Side-chain recognition between a minibinder and allograft inflammatory factor 1

The starting design is a 64-residue minibinder of three helices, modelled against allograft inflammatory factor 1. Its first two helices lie along a helix near the target's C-terminus, while its third meets the tail beyond.

Target sequence: MNPQGGKAYGALKVQQEELLDSLNKEFLESPKYSTDEDLAEKLELFKKKYMEFDLNAQGDIDIMALKRMLEKLGAAKTHLELKKMITEITGGMRETINYRDFVSMMLGKRSAILKIILMYEKMKEKEELPTGPAPKRTVADLP

Starting binder sequence: SERERRRRLLRKNIRTFEELAEDARTEEQREAVLEPFQKYVFRLGEEFYREALRAYLRLKRRLQ

Here is the predicted structure of the unmutated complex.
């Protein structure tokens, strides 16, 4: 066993982050996203969120990484649902989500269930409005 | 003021749900927006509840 086992994991995470930083520079220079406001700030947030997944050796989100993240968020999905979510994001071209797929999902106009889940979690992490005695809520107030 | 900041946050959150729904193309995606939006509305206190509920019901009707 390499005595630098902990350093090997840390080196992998540094390498993965450096690759994402390089991709973010490419996105910032791309005309595809040139009209997106605050693009640099958004890309930094996407990188951080992407790295919260248990990325595989290729730096991609595989189905198990997706499963573990959604379980952590209380949004557990079946294996079939997870496969459908990946197909939704990748267009069926890949069985894993790479960073280009992730950025395209987060910035694009075509919605995806993972994007919706992540946006709601971001909303929950913000300063919440105070809770208090709720007004009566009747069936007439519901759809 | 603090109340004004909270009102702005409320409206920003509502707009986020509306934008996510605007981009939704499947019934599954639409439900994935509406479910958390409803939960968000019902967690609000009396001060903000009516505005959020009206926005939720308006969106739900549009997506039918």
């Amino acid at each position: 066993m390499n005595p630098q086992g902990g350093k090997a994991y840390g080196a992998l995470k540094v390498q993965q982050e450096e690759l994402l930083d390089s991709l973010n520079k490419e996105f910032l220079e791309s005309p595809k996203y040139s009209t997106d406001e605050d693009l640099a700030e958004k890309l930094e947030l996407f990188k951080k969120k992407y790295m919260e997944f248990d990325l595989n050796a290729q730096g991609d989100i595989d189905i198990m990484a997706l499963k573990r993240m959604l379980e952590k968020l209380g949004a557990a999905k079946t294996h079939l649902e997870l496969k459908k979510m990946i197909t939704e994001i990748t267009g069926g071209m890949r069985e894993t989500i790479n960073y280009r797929d992730f950025v395209s999902m987060m910035l694009g106009k075509r919605s995806a269930i993972l994007k919706i889940i992540l946006m709601y979690e971001k909303m929950k992490e913000k300063e919440e409005l105070p809770t208090g005695p709720a007004p009566k809520r009747t069936v007439a107030d519901l759809p | 003021s603090e109340r004004e900041r909270r009102r702005r946050l409320l409206r920003k959150n509502i707009r986020t749900f509306e934008e996510l729904a605007e981009d939704a193309r499947t019934e599954e995606q639409r439900e994935a927006v509406l479910e958390p939006f409803q939960k968000y509305v019902f967690r609000l206190g009396e001060e903000f509840y009516r505005e959020a509920l009206r926005a939720y019901l308006r969106l739900k009707r549009r997506l039918q």

Binder Asn13, Thr16 and Phe17 gather around target Met123, and binder Leu20, Ala32, Val33 and Pro36 cover target Ile113, Ile116, Met119 and Tyr120. Nearby, binder Glu28 forms a salt bridge with target Lys84. All structures and outcomes described here are computed predictions, not measurements.

In the first trial, the binder variant Gln29Ser has far higher predicted affinity than the starting design. Glutamine hydrogen-bonds to target Glu88 and the Ser111 backbone, whereas serine only grazes target Ser111, Ile113 and Ile116. Binder Leu20, however, gains a backbone hydrogen bond to target Ser111, suggesting that the neighbouring helix settles more favorably. The change is kept.

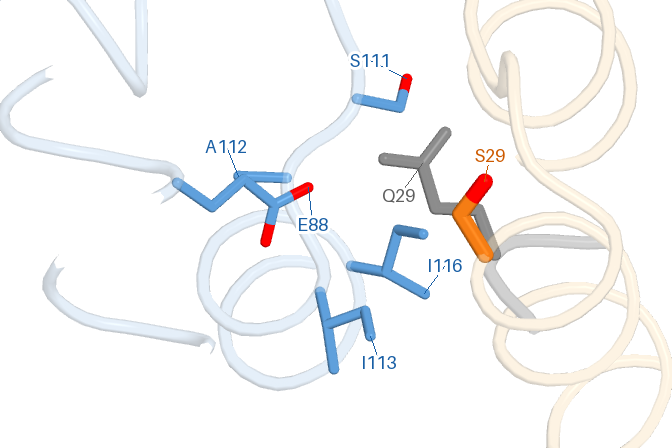
Gln29Ser, with the old side chain gray, the new one orange, and target residues including Glu88 and Ser111 blue. Each close-up shows one of several predicted models, with close polar atoms joined by dashes; the text goes by what most predictions agree on, which may be fewer bonds.

With Leu20Met + Gln38Ser installed, the binder is expected to be inferior to the best design so far. Methionine retains the backbone bond and the contact with target Met119, but exchanges target Lys115 for Ile116. Position 38 has no lasting contact either way. Branched leucine may fit better, although the two changes cannot be separated.

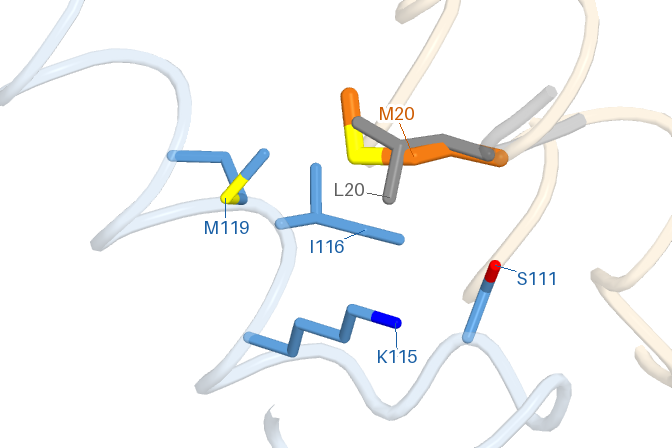
Leu20Met beside target Ser111, Lys115, Ile116 and Met119.

For this binder, Val33Ser is predicted to hinder binding greatly. Valine rests against target Ile116, and the serine variant has no reliable placement on the target. A small hydroxyl side chain is probably a poor partner for this hydrophobic surface.

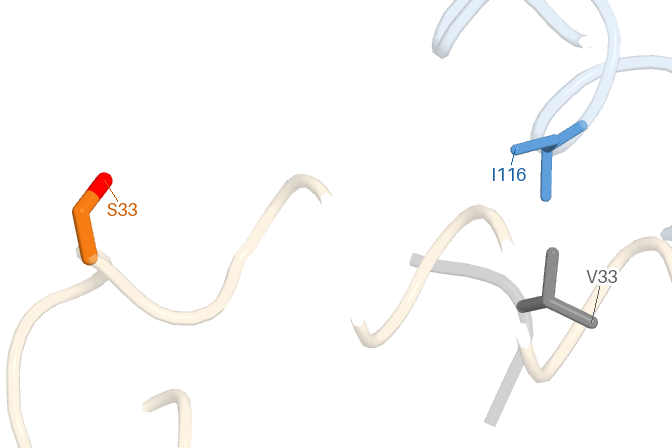
Val33Ser laid onto the earlier pose, beside target Ile116.

The variant Arg6Lys + Leu20Val has far lower computed affinity than the best design so far, and its binding mode is uncertain. Binder Arg6 only brushes the target's tail, whereas Leu20 lies against target Lys115 and Met119. Valine's shorter reach is thus a plausible, unproven cause.

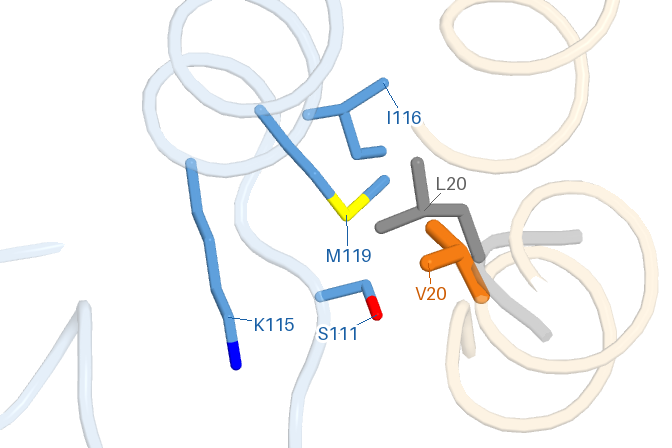
Leu20Val beside target Ser111, Lys115, Ile116 and Met119.

With Ala24Gly + Leu57Phe in place, the design is predicted to be a much poorer binder. Phenylalanine adds target Leu142 to leucine's contact with Pro143, and position 24 still skims target Ser111. Binder Lys39 gains target Tyr120, while binder Glu46 loses target Pro135. These contacts do not explain so large a loss, though glycine may loosen the binder's first loop.

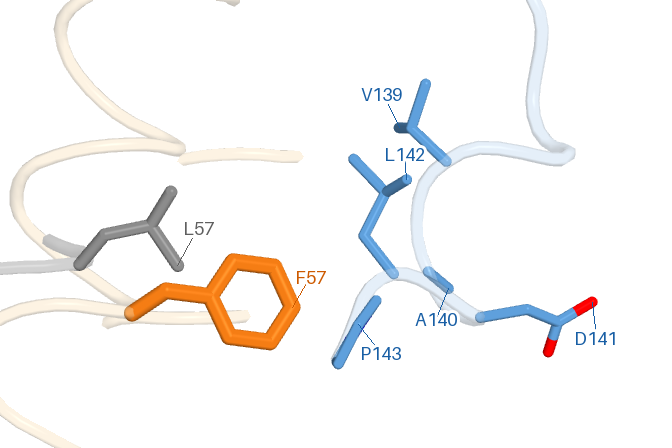
Leu57Phe beside the target tail from Val139 to Pro143.

The pair Pro36Val + Leu57Arg greatly helps modelled binding. Proline touches only target Tyr120, but valine spans Ile116 and Tyr120, and binder Lys39 and Tyr40 now also meet that ring. Arginine gives up leucine's contact with target Pro143, and binder Glu28 no longer sits near the like charge of target Glu81. Valine plausibly improves both the hydrophobic fit and the helix, since it restores the backbone hydrogen-bond donor that proline lacks, but neither change is tested alone. Both are carried forward alongside Gln29Ser.

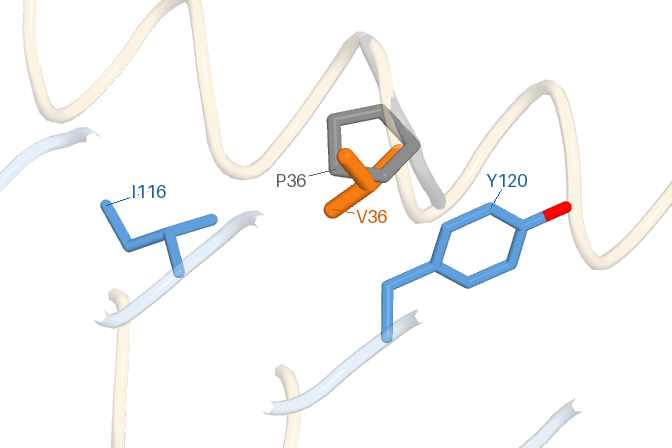
Pro36Val beside target Ile116 and Tyr120, with the old binder laid onto the new pose.

The variant Glu28Met has far lower predicted affinity than this new best design. Glutamate makes only glancing contact with target Ile113, yet with methionine no dependable complex emerges. The contact does not account for the loss; the charge may matter, as acidic residues often stabilize the start of a helix.

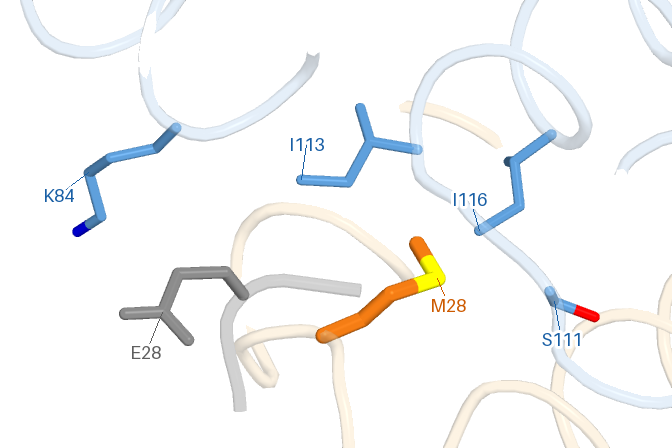
Glu28Met laid onto the earlier pose, near target Lys84 and Ile113.

With Lys39Arg + Tyr40Trp installed, the design is expected to be a roughly equivalent binder. Both positions stay against target Tyr120. Arginine adds a hydrogen bond to the backbone of target Gly74, while tryptophan reaches target Met123 and hydrogen-bonds to Glu127. Such bonds may only repay the cost of displacing water, and the pair is not kept.

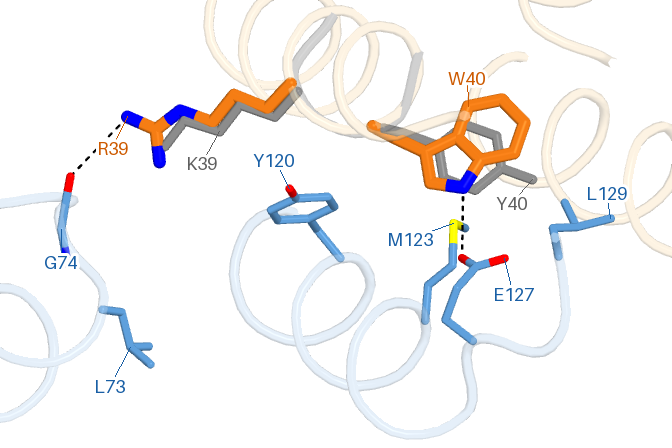
Lys39Arg + Tyr40Trp near target Gly74, Tyr120, Met123 and Glu127, with the old binder laid onto the new pose.

For this binder, Leu9Tyr + Glu28Phe severely hinders predicted binding. Leucine and glutamate lightly touch target Glu127 and Ile113, respectively, and the doubly aromatic variant finds no convincing position. Removing the acid at position 28 could suffice, given the methionine result.

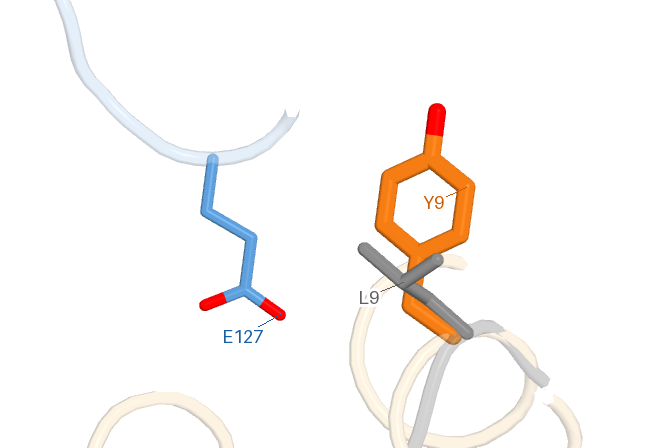
Leu9Tyr laid onto the earlier pose, near target Glu127.

Computed affinity for Asn13Arg is far below that of the best design so far. Asparagine sits against target Met123, whereas the arginine variant cannot be placed with confidence. A long, charged side chain may be hard to accommodate there.

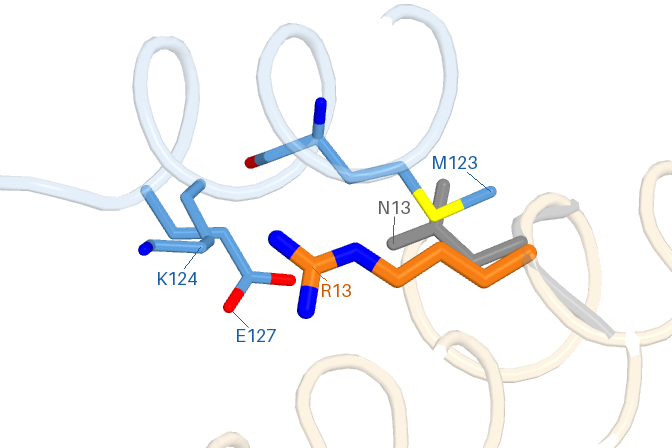
Asn13Arg laid onto the earlier pose, near target Met123, Lys124 and Glu127.

With Leu20Phe + Glu46Pro, the design is predicted to be an inferior binder. Phenylalanine preserves the contacts with target Ser111, Ile116 and Met119 but loses Lys115. Position 46 stays free of the target, and binder Tyr40 gains a hydrogen bond to target Glu127. Methionine at position 20 also loses target Lys115, hinting that leucine's shape matters.

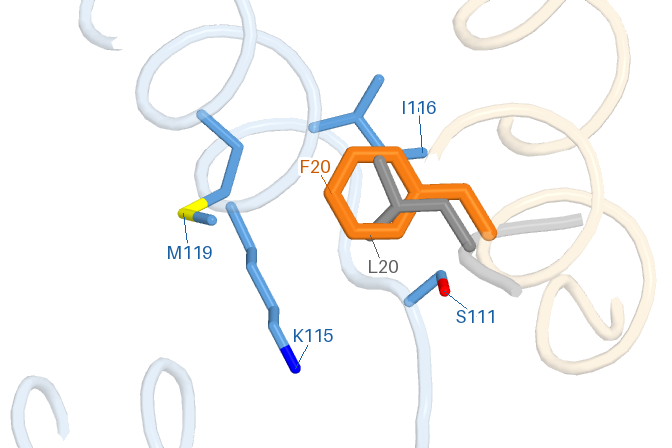
Leu20Phe beside target Ser111, Lys115, Ile116 and Met119.

The pair Asn13Thr + Leu20Ala strongly hinders modelled binding and leaves the arrangement of the complex unresolved. Alanine is probably too short to replace leucine across target Lys115, Ile116 and Met119, though threonine may also disturb the contact with target Met123.

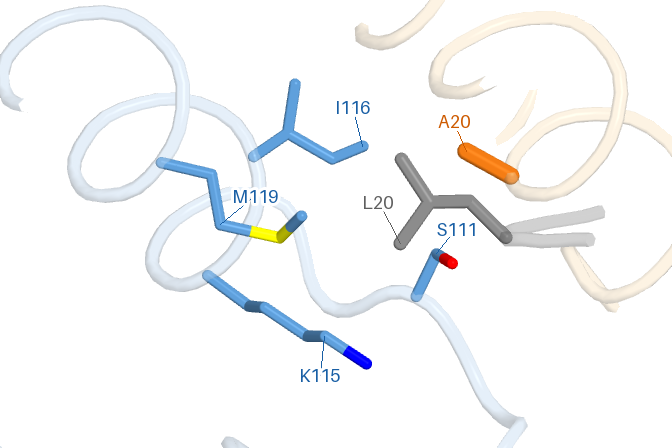
Leu20Ala beside target Ser111, Lys115, Ile116 and Met119.

The variant Leu9Asn + Glu28Phe has far lower predicted affinity than the best design so far. Both original residues make only marginal contact, yet no trustworthy fit remains. Two different residues at position 9 now give the same result alongside Glu28Phe, which casts suspicion on the shared change.

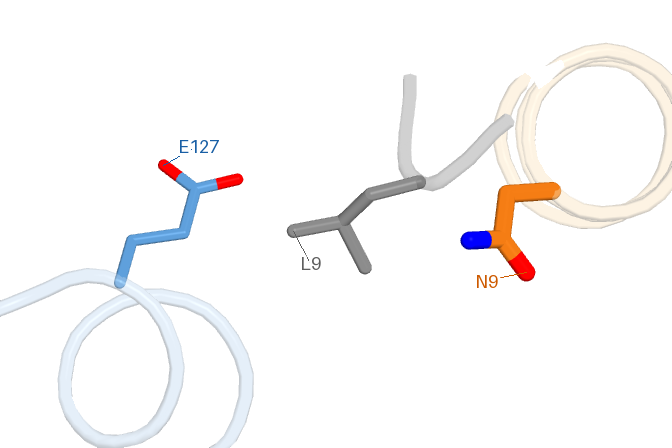
Leu9Asn laid onto the earlier pose, near target Glu127.

With Ser29Glu installed, the design is expected to bind about equally well. In place of serine's light contacts, glutamate lies against target Ser111 and forms a salt bridge with Arg110, but also approaches the target's acidic Glu88. Binder Leu10, Arg25 and Tyr49 gain contacts with target Pro130, Arg110 and Arg137, respectively. Attraction and repulsion may cancel, and small size is evidently not essential here. Serine stays.

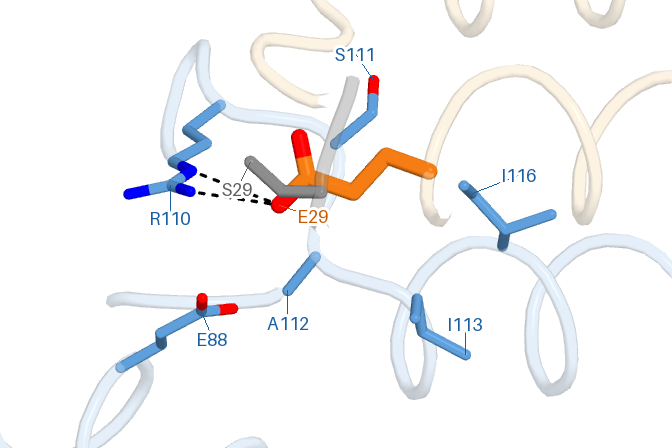
Ser29Glu near target Glu88, Arg110 and Ser111.

For this binder, Leu9Lys + Ala24Glu is predicted to weaken binding sharply. The original residues merely brush target Glu127 and Ser111. Lysine might in principle pair with that glutamate, but the variant adopts no well-defined position, and the contacts leave the loss unexplained.

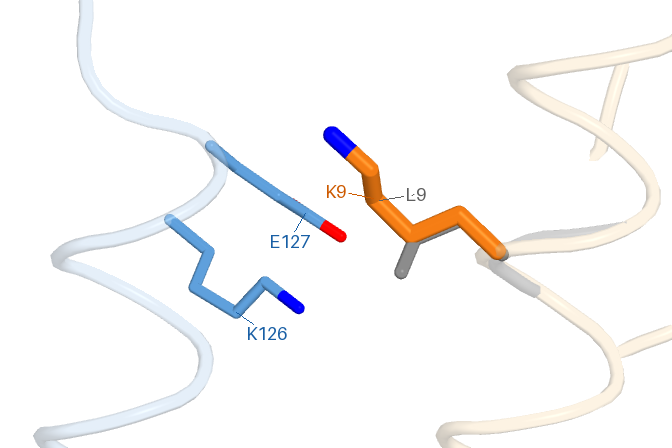
Leu9Lys laid onto the earlier pose, near target Lys126 and Glu127.

The variant Glu28Asp + Ala32Trp has lower computed affinity than the best design so far. Aspartate gains a salt bridge with target Lys84. Tryptophan keeps alanine's contact with target Ile113 and reaches Lys77 and Ile117, but loses Ile116, while the binder's third helix gains contacts with the target's tail. A close fit at target Ile116 may be worth more than these additions, although this trial isolates neither change.

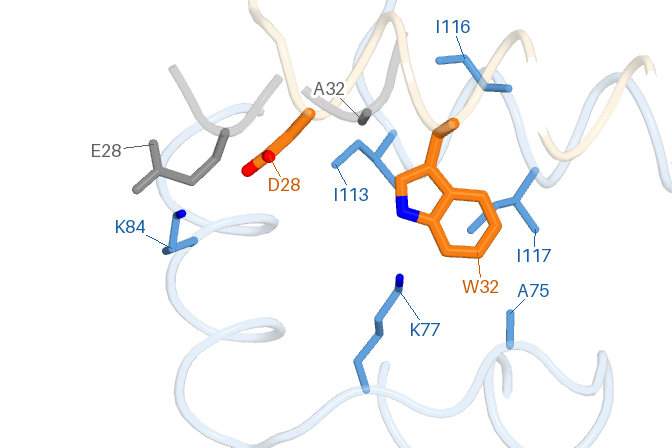
Glu28Asp + Ala32Trp near target Lys77, Lys84, Ile113, Ile116 and Ile117.

With Leu20Phe + Ser29Asp in place, the design is predicted to be a far poorer binder, with no credible docking arrangement. Phenylalanine may disrupt leucine's fit against target Lys115, and aspartate may feel repulsion from target Glu88 without reaching Arg110 as glutamate does. Both explanations are conjecture.

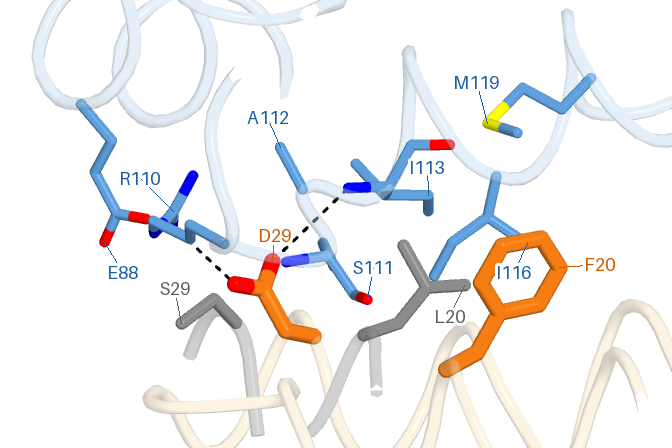
Leu20Phe + Ser29Asp near target Glu88, Arg110, Ser111, Ile116 and Met119.

The best design overall carries Gln29Ser + Pro36Val + Leu57Arg. Its interface is modelled with confidence, and its predicted binding is far better than that of the starting design.

Final binder sequence: SERERRRRLLRKNIRTFEELAEDARTEESREAVLEVFQKYVFRLGEEFYREALRAYRRLKRRLQ

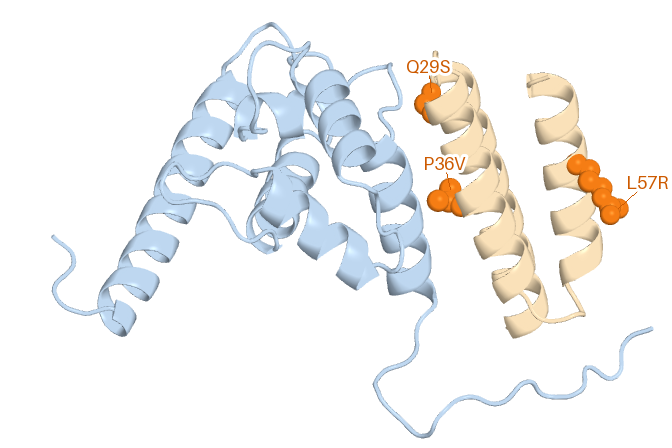
The final complex, with the target pale blue, the binder pale orange, and the side chains of Gln29Ser + Pro36Val + Leu57Arg as orange spheres.

The predictions favor a binder that closely covers the hydrophobic helix face formed by target Ile113, Ile116, Met119, Tyr120 and Met123. On the binder, this means leucine at 20 and compact nonpolar side chains at 32, 33 and 36, with Asn13, Thr16 and Phe17 around target Met123. A long basic residue at 39 and an aromatic one at 40 suit target Tyr120. At the edge, the backbones of binder Leu20 and Asp23 hydrogen-bond to target Ser111, position 29 accepts serine or glutamate, and position 28 is best left as glutamate.

The predictions disfavor serine at binder position 33, arginine at 13 and hydrophobic residues at 28. Replacing binder Leu9, Leu20 or Ala24, or enlarging Ala32, also fares poorly, though only paired changes test these. Extra hydrogen bonds, salt bridges and contacts with the target's tail do not reliably improve predicted binding, so the fit along the helix comes first.